Substitutions in a nanobody against a bacterial cation diffusion facilitator

The target is a bacterial cation diffusion facilitator family transporter, possibly just one domain of it: KLIASSGAALMDVSLPEEDRRQIEGFMRGCCGAEVKFHAIRTREAGSRRFVDFHMLVPGEWTVRHGHDVMEDLIDAMLAKWPDLRVMGHLEPADDPRSYEDLDV

The starting nanobody, numbered sequentially along its chain, is: DVQLVESGGGLVQPGGSLRLSCAASESSSRILLMAWYRQGPGEQRELVAVILENGETIYADSVKGRFTISRDNAKNMVYLLMSNLRPEDTAVYYCNRFKREPWGQGTQVTVSS

A model of the two together, with the target as the first chain:
Amino acid sequence: KLIASSGAALMDVSLPEEDRRQIEGFMRGCCGAEVKFHAIRTREAGSRRFVDFHMLVPGEWTVRHGHDVMEDLIDAMLAKWPDLRVMGHLEPADDPRSYEDLDV
Amino acid sequence: DVQLVESGGGLVQPGGSLRLSCAASESSSRILLMAWYRQGPGEQRELVAVILENGETIYADSVKGRFTISRDNAKNMVYLLMSNLRPEDTAVYYCNRFKREPWGQGTQVTVSS
Repeated sequence: KLIASSGAALMDVSLPEEDRRQIEGFMRGCCGAEVKFHAIRTREAGSRRFVDFHMLVPGEWTVRHGHDVMEDLIDAMLAKWPDLRVMGHLEPADDPRSYEDLDV
Repeated sequence: DVQLVESGGGLVQPGGSLRLSCAASESSSRILLMAWYRQGPGEQRELVAVILENGETIYADSVKGRFTISRDNAKNMVYLLMSNLRPEDTAVYYCNRFKREPWGQGTQVTVSS
């Protein structure tokens, strides 16, 4: 039945690489080098595009400051792409040194 | 620490224009992102325009087509050219790197006949 097939078309699909690159580039361009992003995930469902990200900020930042920066980034993303639904996860750069030694 | 100083506000008639300026008091590093915000009476501060180092700009819907953000890297200046001003544009305007404390004093824009 054609109605059932229409419902199945609402499954999540990852965004094309060009779209992901555009969104990631914008996010990194908005923030200074001291901000890192982990686990940026993108997907598309129906008429909306979803972005989920983890923002790692320097340990000397207050939680309030990190939160404000993240909210400004999300606001800027939504101003540029109104169809996005964005979820950010703020992570302090609390450094259990074993965790960051692998990348440095 | 970089101190940002806003100027250029004033009283203007509806339909008029103003150019706001944002000067860095000291900068030994590149300013990657600059933004203008505004705060009307009893309202929260809202993002108005963003300009990135690469020149890309983003505007709030309420000002798109009327406001232009620009920057002069040689002078460490960021500008907001406001045209076709409306009474609802009345606010204190602030510039900031990316919503970082502390905020400057701002510059008052009043649109009234």

All structures and binding effects described here are predicted by computation rather than measured in a laboratory.

Q: The starting nanobody is the template, the design each variant is compared with until a better one replaces it. What does L32P do in its CDR1 loop?

A: The modelled interaction gets weaker. Proline restricts the backbone, but neither design has a reliable placement on the target, so contacts cannot explain the result.

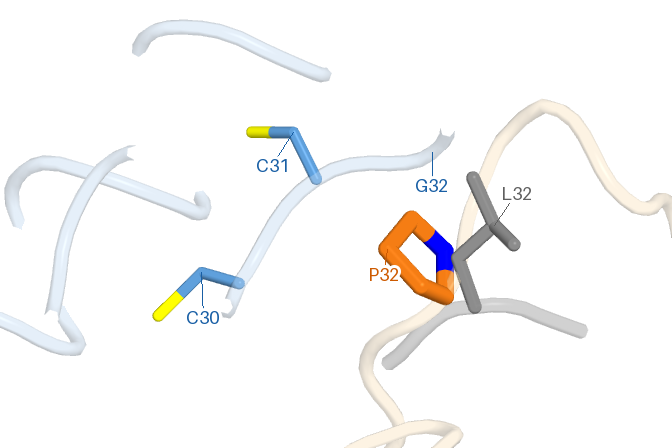
L32P near target C30, C31 and G32, with the old binder overlaid on the new pose, the old side chain gray, the new one orange and target residues blue. The close-ups each come from a single predicted structure, whose polar contacts are dashed; only those that persist from model to model count as bonds in the text.

Q: How does L32N fare at the same binder position?

A: It weakens the modelled interaction too. A polar amide replaces the hydrophobic leucine, and the binding position remains uncertain.

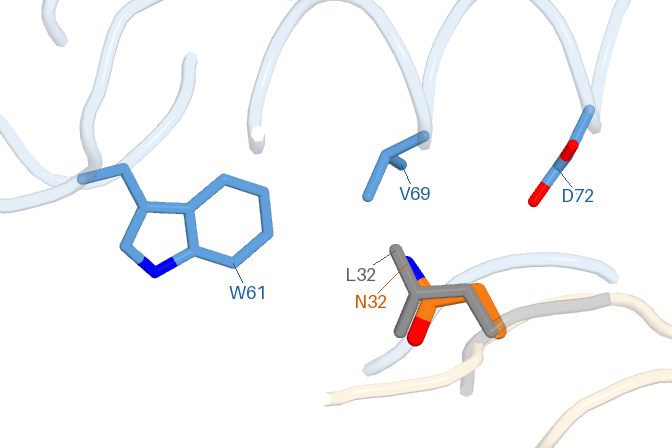
L32N with target W61, V69 and D72, the old binder overlaid on the new pose.

Q: What follows from R100D in the binder's CDR3?

A: A weaker modelled interaction. The charge turns from positive to negative, but there is no dependable complex in which to trace the effect.

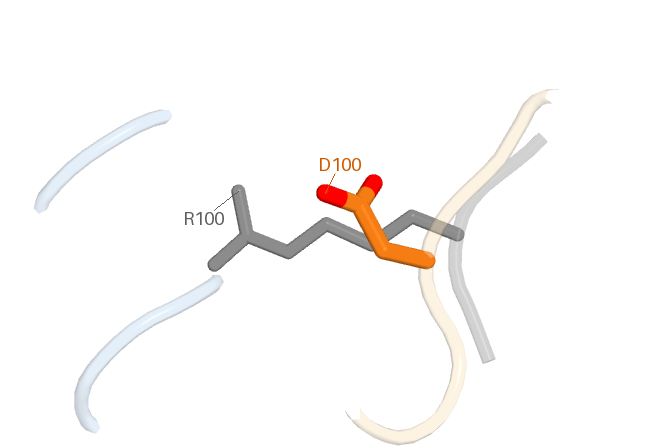
R100D, with the old binder overlaid on the new pose and no target residue close enough to draw.

Q: What happens with L33T+L52W+I58Y+Y59H, spanning the binder's CDR1 and CDR2?

A: The modelled interaction is weaker, and the template stays. The variant gains bulky rings at 52 and 58 but still has no settled position, so no single substitution can be blamed.

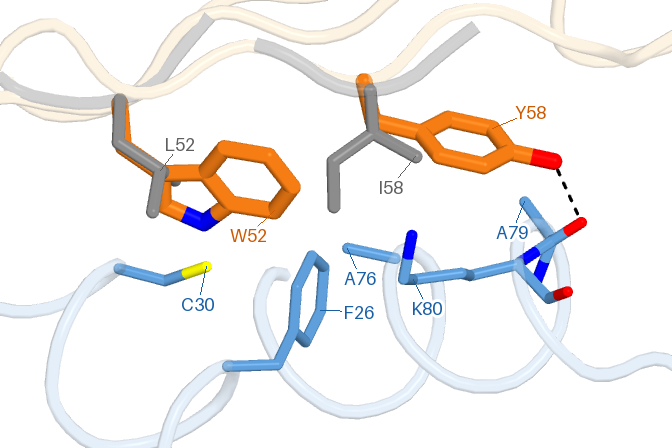
L52W and I58Y with target F26, C30, A76, A79 and K80, the old binder overlaid on the new pose.

Q: How does S28L+L32N+I58A+F98G, which touches all three binder CDRs, compare?

A: The modelled interaction becomes much stronger, and this variant is the new template. A well-defined complex now appears. Binder N32 rests against target C31, and binder A58 against target A79 and K80. Binder G98 only grazes target D72, while binder L28 makes no consistent contact.

Trimming the side chains at 58 and 98 may let the nanobody approach the target's helices more closely. The credit belongs to the group, however, and L32N alone was unhelpful in the starting design.

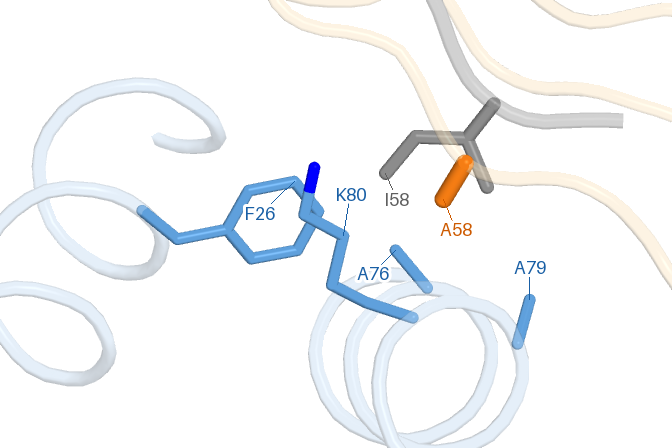
I58A with target F26, A76, A79 and K80.

Q: What is the effect of V50F in the binder's CDR2?

A: It makes the modelled interaction much weaker. Binder V50 sits against target A76, and with phenylalanine the complex is no longer reliably predicted. A valine meeting an alanine suggests a close fit, probably with too little room for a ring.

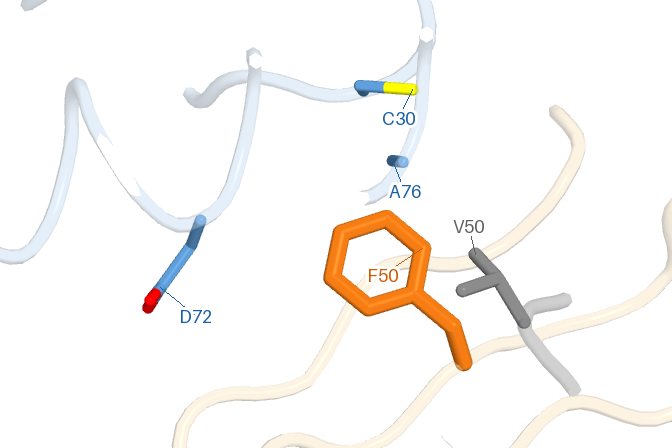
V50F with target C30, D72 and A76.

Q: What does N32L+L33A+L52F+K99T do to the template?

A: The modelled interaction weakens sharply, and the placement becomes uncertain. In the template, binder N32 touches target C31, binder L33 touches target C30, and binder L52 covers target F26, G29 and C30. Binder K99 hydrogen-bonds to target D72 through its backbone. Shrinking one hydrophobic side chain while enlarging another may spoil the fit around target C30, though the effects cannot be separated.

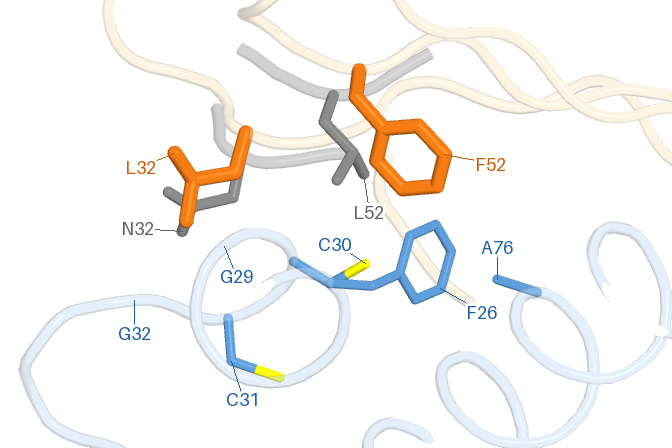
N32L and L52F with target F26, G29, C30, C31, G32 and A76.

Q: What comes of N32K+V50T+L52Y+G98R in the binder?

A: A far weaker modelled interaction, without a trustworthy pose. Threonine brings a hydroxyl to the nonpolar contact with target A76, and tyrosine adds bulk where leucine met target F26, G29 and C30. Long, charged side chains also replace small ones beside target C31 and D72. Any of these could contribute.

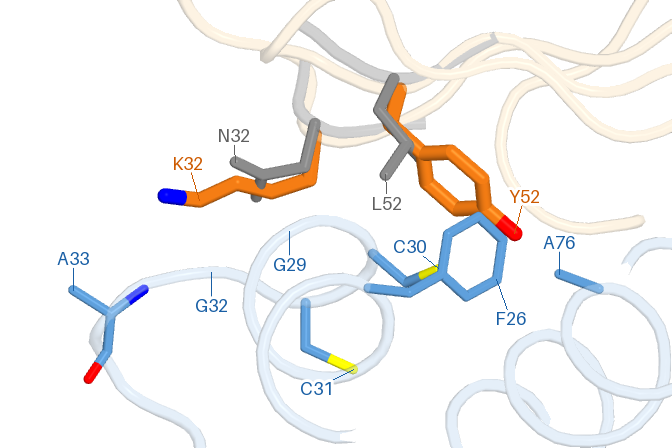
L52Y and N32K with target F26, G29 to A33 and A76, the variant overlaid on the earlier pose.

Q: How does the binder respond to L33P in CDR1?

A: Its modelled interaction gets much weaker. Proline still touches target C30, as leucine did, but neighbouring binder N32 loses its contact with target C31. Proline's constrained backbone may reshape the loop, so the cost could extend beyond the substituted residue.

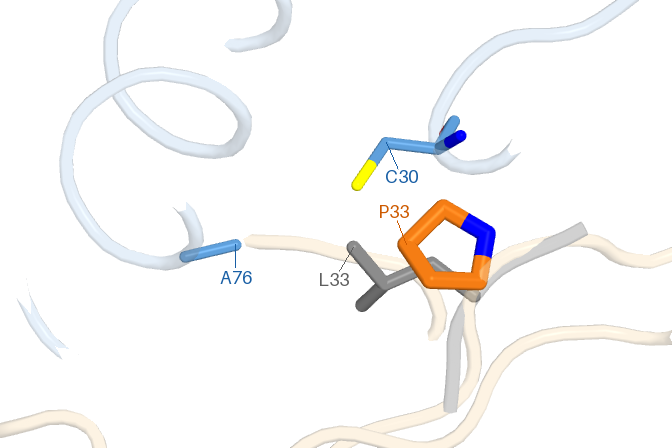
L33P with target C30 and A76.

Q: And what about L52P in the binder's CDR2?

A: The modelled interaction weakens. Proline meets the same target residues as leucine, F26, G29 and C30, so the contacts do not explain the decline. Its short ring may simply fill the space less well.

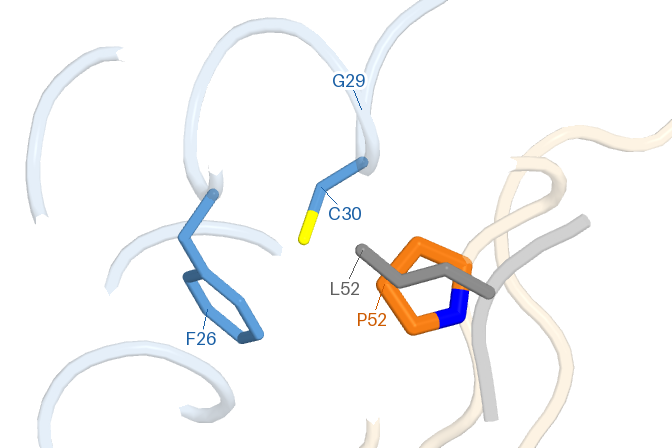
L52P with target F26, G29 and C30.

Q: What does the binder pair N32S+L52I do?

A: It strengthens the modelled interaction and is carried forward as the template. Binder S32 keeps asparagine's contact with target C31 and adds hydrogen bonds to the backbone of target C31 and G32. Binder I52 covers target F26, G29 and C30, as leucine did. Binder E56 stops packing against target K80 but retains a salt bridge to it.

A short side chain with a hydroxyl plausibly suits this exposed target backbone, although isoleucine's different shape could also be helping.

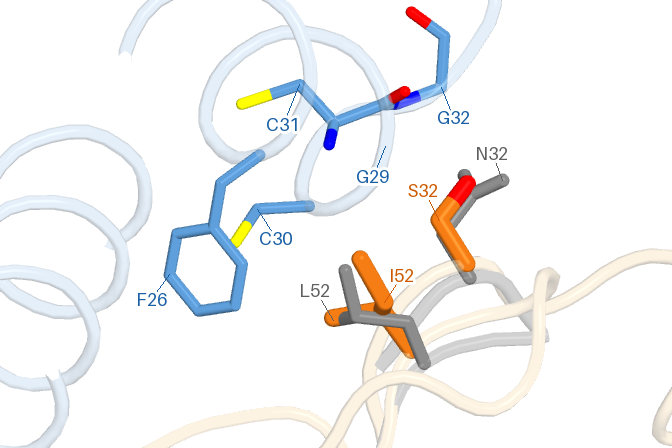
N32S and L52I with target F26 and G29 to G32.

Q: How does E56R in the binder's CDR2 turn out?

A: The modelled interaction is far weaker. Binder E56 lies against target F26 and forms the salt bridge with target K80, whereas the arginine variant has no convincing placement. The likely cause is that an attractive charge pair has become two positive charges.

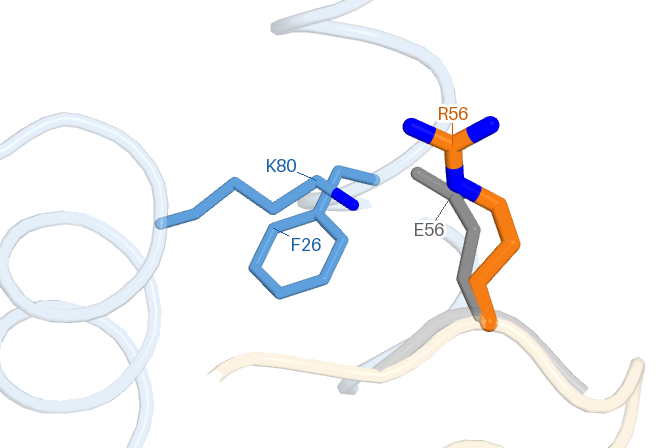
E56R with target F26 and K80, the variant overlaid on the earlier pose.

Q: What happens when the binder takes S32N+I52F+E53R+A58N?

A: The modelled interaction gets much weaker, and the complex loses definition. All four side chains grow. They replace the serine bonded to the target backbone, the isoleucine on target F26, G29 and C30, a glutamate brushing target G29, and the alanine against target A79 and K80. Crowding is plausible, but this round cannot locate it.

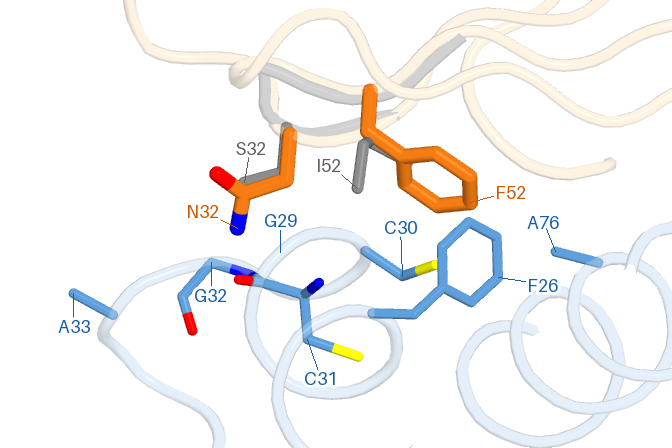
S32N and I52F with target F26, G29 to A33 and A76, the variant overlaid on the earlier pose.

Q: What is the result of L33Y in the binder's CDR1?

A: A stronger modelled interaction, so Y33 joins the template. Leucine touched only target C30. Tyrosine keeps that contact, reaches target D72 and A76, and hydrogen-bonds to the backbone of D72. Next door, binder S32 gives up its packing on target C31 and its bond to target G32, and bonds to the backbone of target G29 instead.

Tyrosine appears to span two helical segments of the target, with its ring supplying nonpolar surface and its hydroxyl a polar anchor.

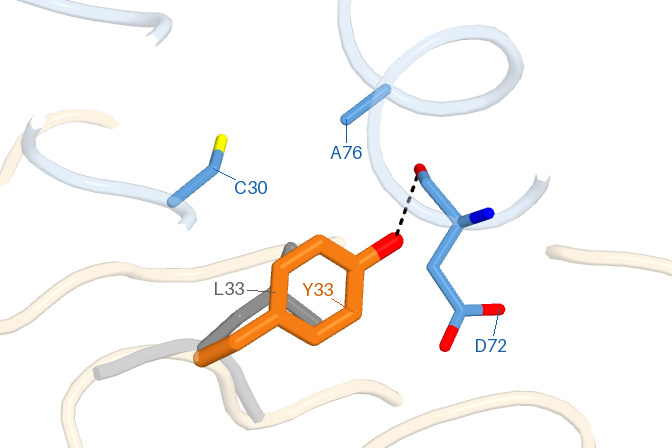
L33Y with target C30, D72 and A76.

Q: How does S32R+I52V+G98S+R100E affect the binder?

A: It greatly weakens the modelled interaction, leaving no reliable pose. In the template, binder R100 lies against target D68 and forms a salt bridge with target D72, so glutamate would probably be repelled. The variant also replaces the serine bonded to target G29, shortens the side chain on target F26, G29 and C30, and enlarges the glycine beside target D72. Charge reversal is therefore only one candidate cause.

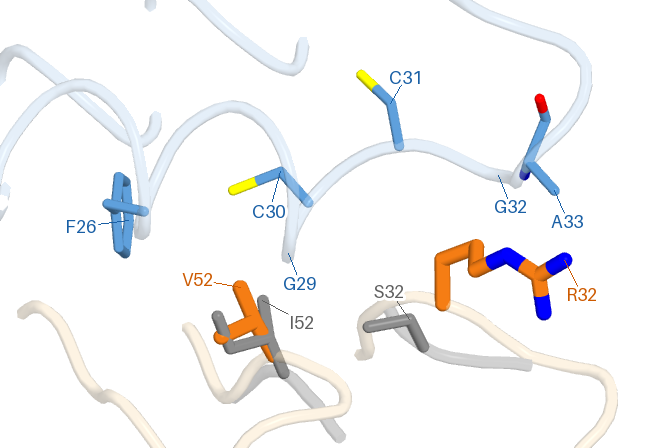
I52V and S32R with target F26 and G29 to A33.

Q: Where does Y33F+I52P+E56G+G98A leave the binder?

A: With a much weaker modelled interaction and an uncertain placement. Phenylalanine lacks the hydroxyl for bonding to the backbone of target D72, and glycine cannot form the salt bridge with target K80. Proline at binder position 52 was already unfavorable alone, and alanine adds a methyl near target D72. Several losses may be adding up.

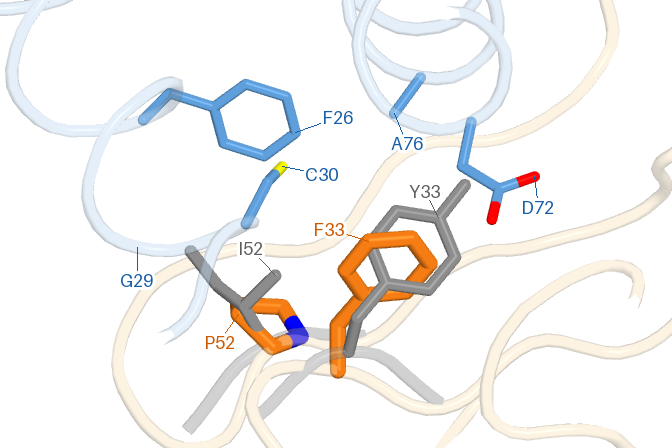
Y33F and I52P with target F26, G29, C30, D72 and A76, the variant overlaid on the earlier pose.

Q: What does I52L+Y59V do in the binder's CDR2?

A: The modelled interaction gets weaker. Binder L52 touches target F26 and G29 but misses C30, while binder V59, like the tyrosine before it, hardly reaches target A79. Binder Y33 loses target A76 and trades its bond to the backbone of target D72 for one to the side chain. Binder Y37 gains packing and a hydrogen bond with D72, and binder S32 loses its bond to target G29.

The new contacts apparently fail to offset the lost ones. This hints that isoleucine fits better than leucine here, but the accompanying Y59V leaves that unproven.

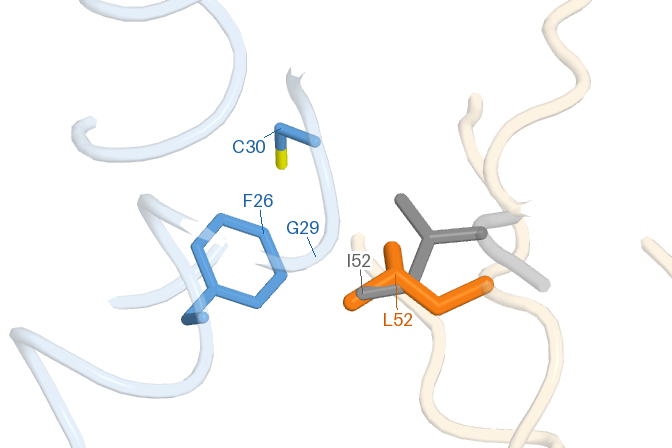
I52L with target F26, G29 and C30.

The best design overall is the template established by L33Y. It carries S28L+L32S+L33Y+L52I+I58A+F98G, and its modelled interaction is far stronger than that of the starting nanobody, with a confidently predicted interface.

Its sequence is: DVQLVESGGGLVQPGGSLRLSCAASESLSRISYMAWYRQGPGEQRELVAVIIENGETAYADSVKGRFTISRDNAKNMVYLLMSNLRPEDTAVYYCNRGKREPWGQGTQVTVSS

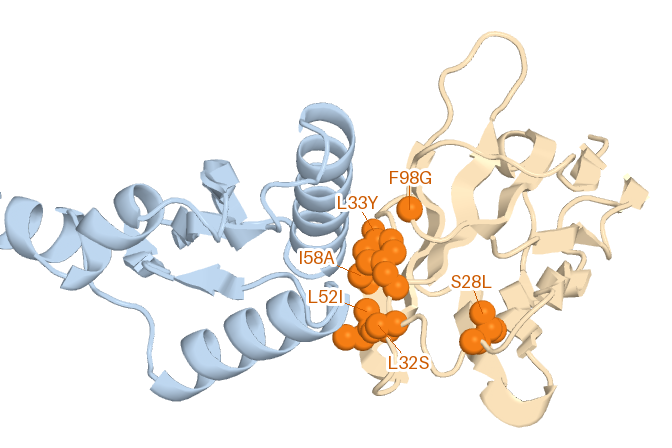
The whole final complex, with the target pale blue, the binder pale orange and side chains that differ from the start as orange spheres.

Against this target, the predictions favor a close-fitting nonpolar centre edged by polar contacts. Binder Y33 bridges target C30, D72 and A76, binder I52 covers target F26, G29 and C30, and compact binder V50 meets target A76. Small residues appear to suit binder positions 32, 58 and 98, with serine bonding to the backbone of target G29, alanine lying against target A79 and K80, and glycine near target D72. These three were gained only in combination with other substitutions.

The predictions also favor complementary charges, with acidic binder E56 facing target K80 and basic binder R100 facing target D68 and D72. Further support comes from backbone hydrogen bonds made by binder T57 to target K80 and binder K99 to target D72. In the binder's framework, L47 rests on target D75 and K64 bonds to the backbone of target A79.

The clearest predicted liabilities in the binder are proline at 33 or 52, phenylalanine at 50 and arginine at 56. Aromatic rings at 52 and a negative charge at 100 also look unfavorable, though the evidence comes from combined substitutions or designs with no reliable pose.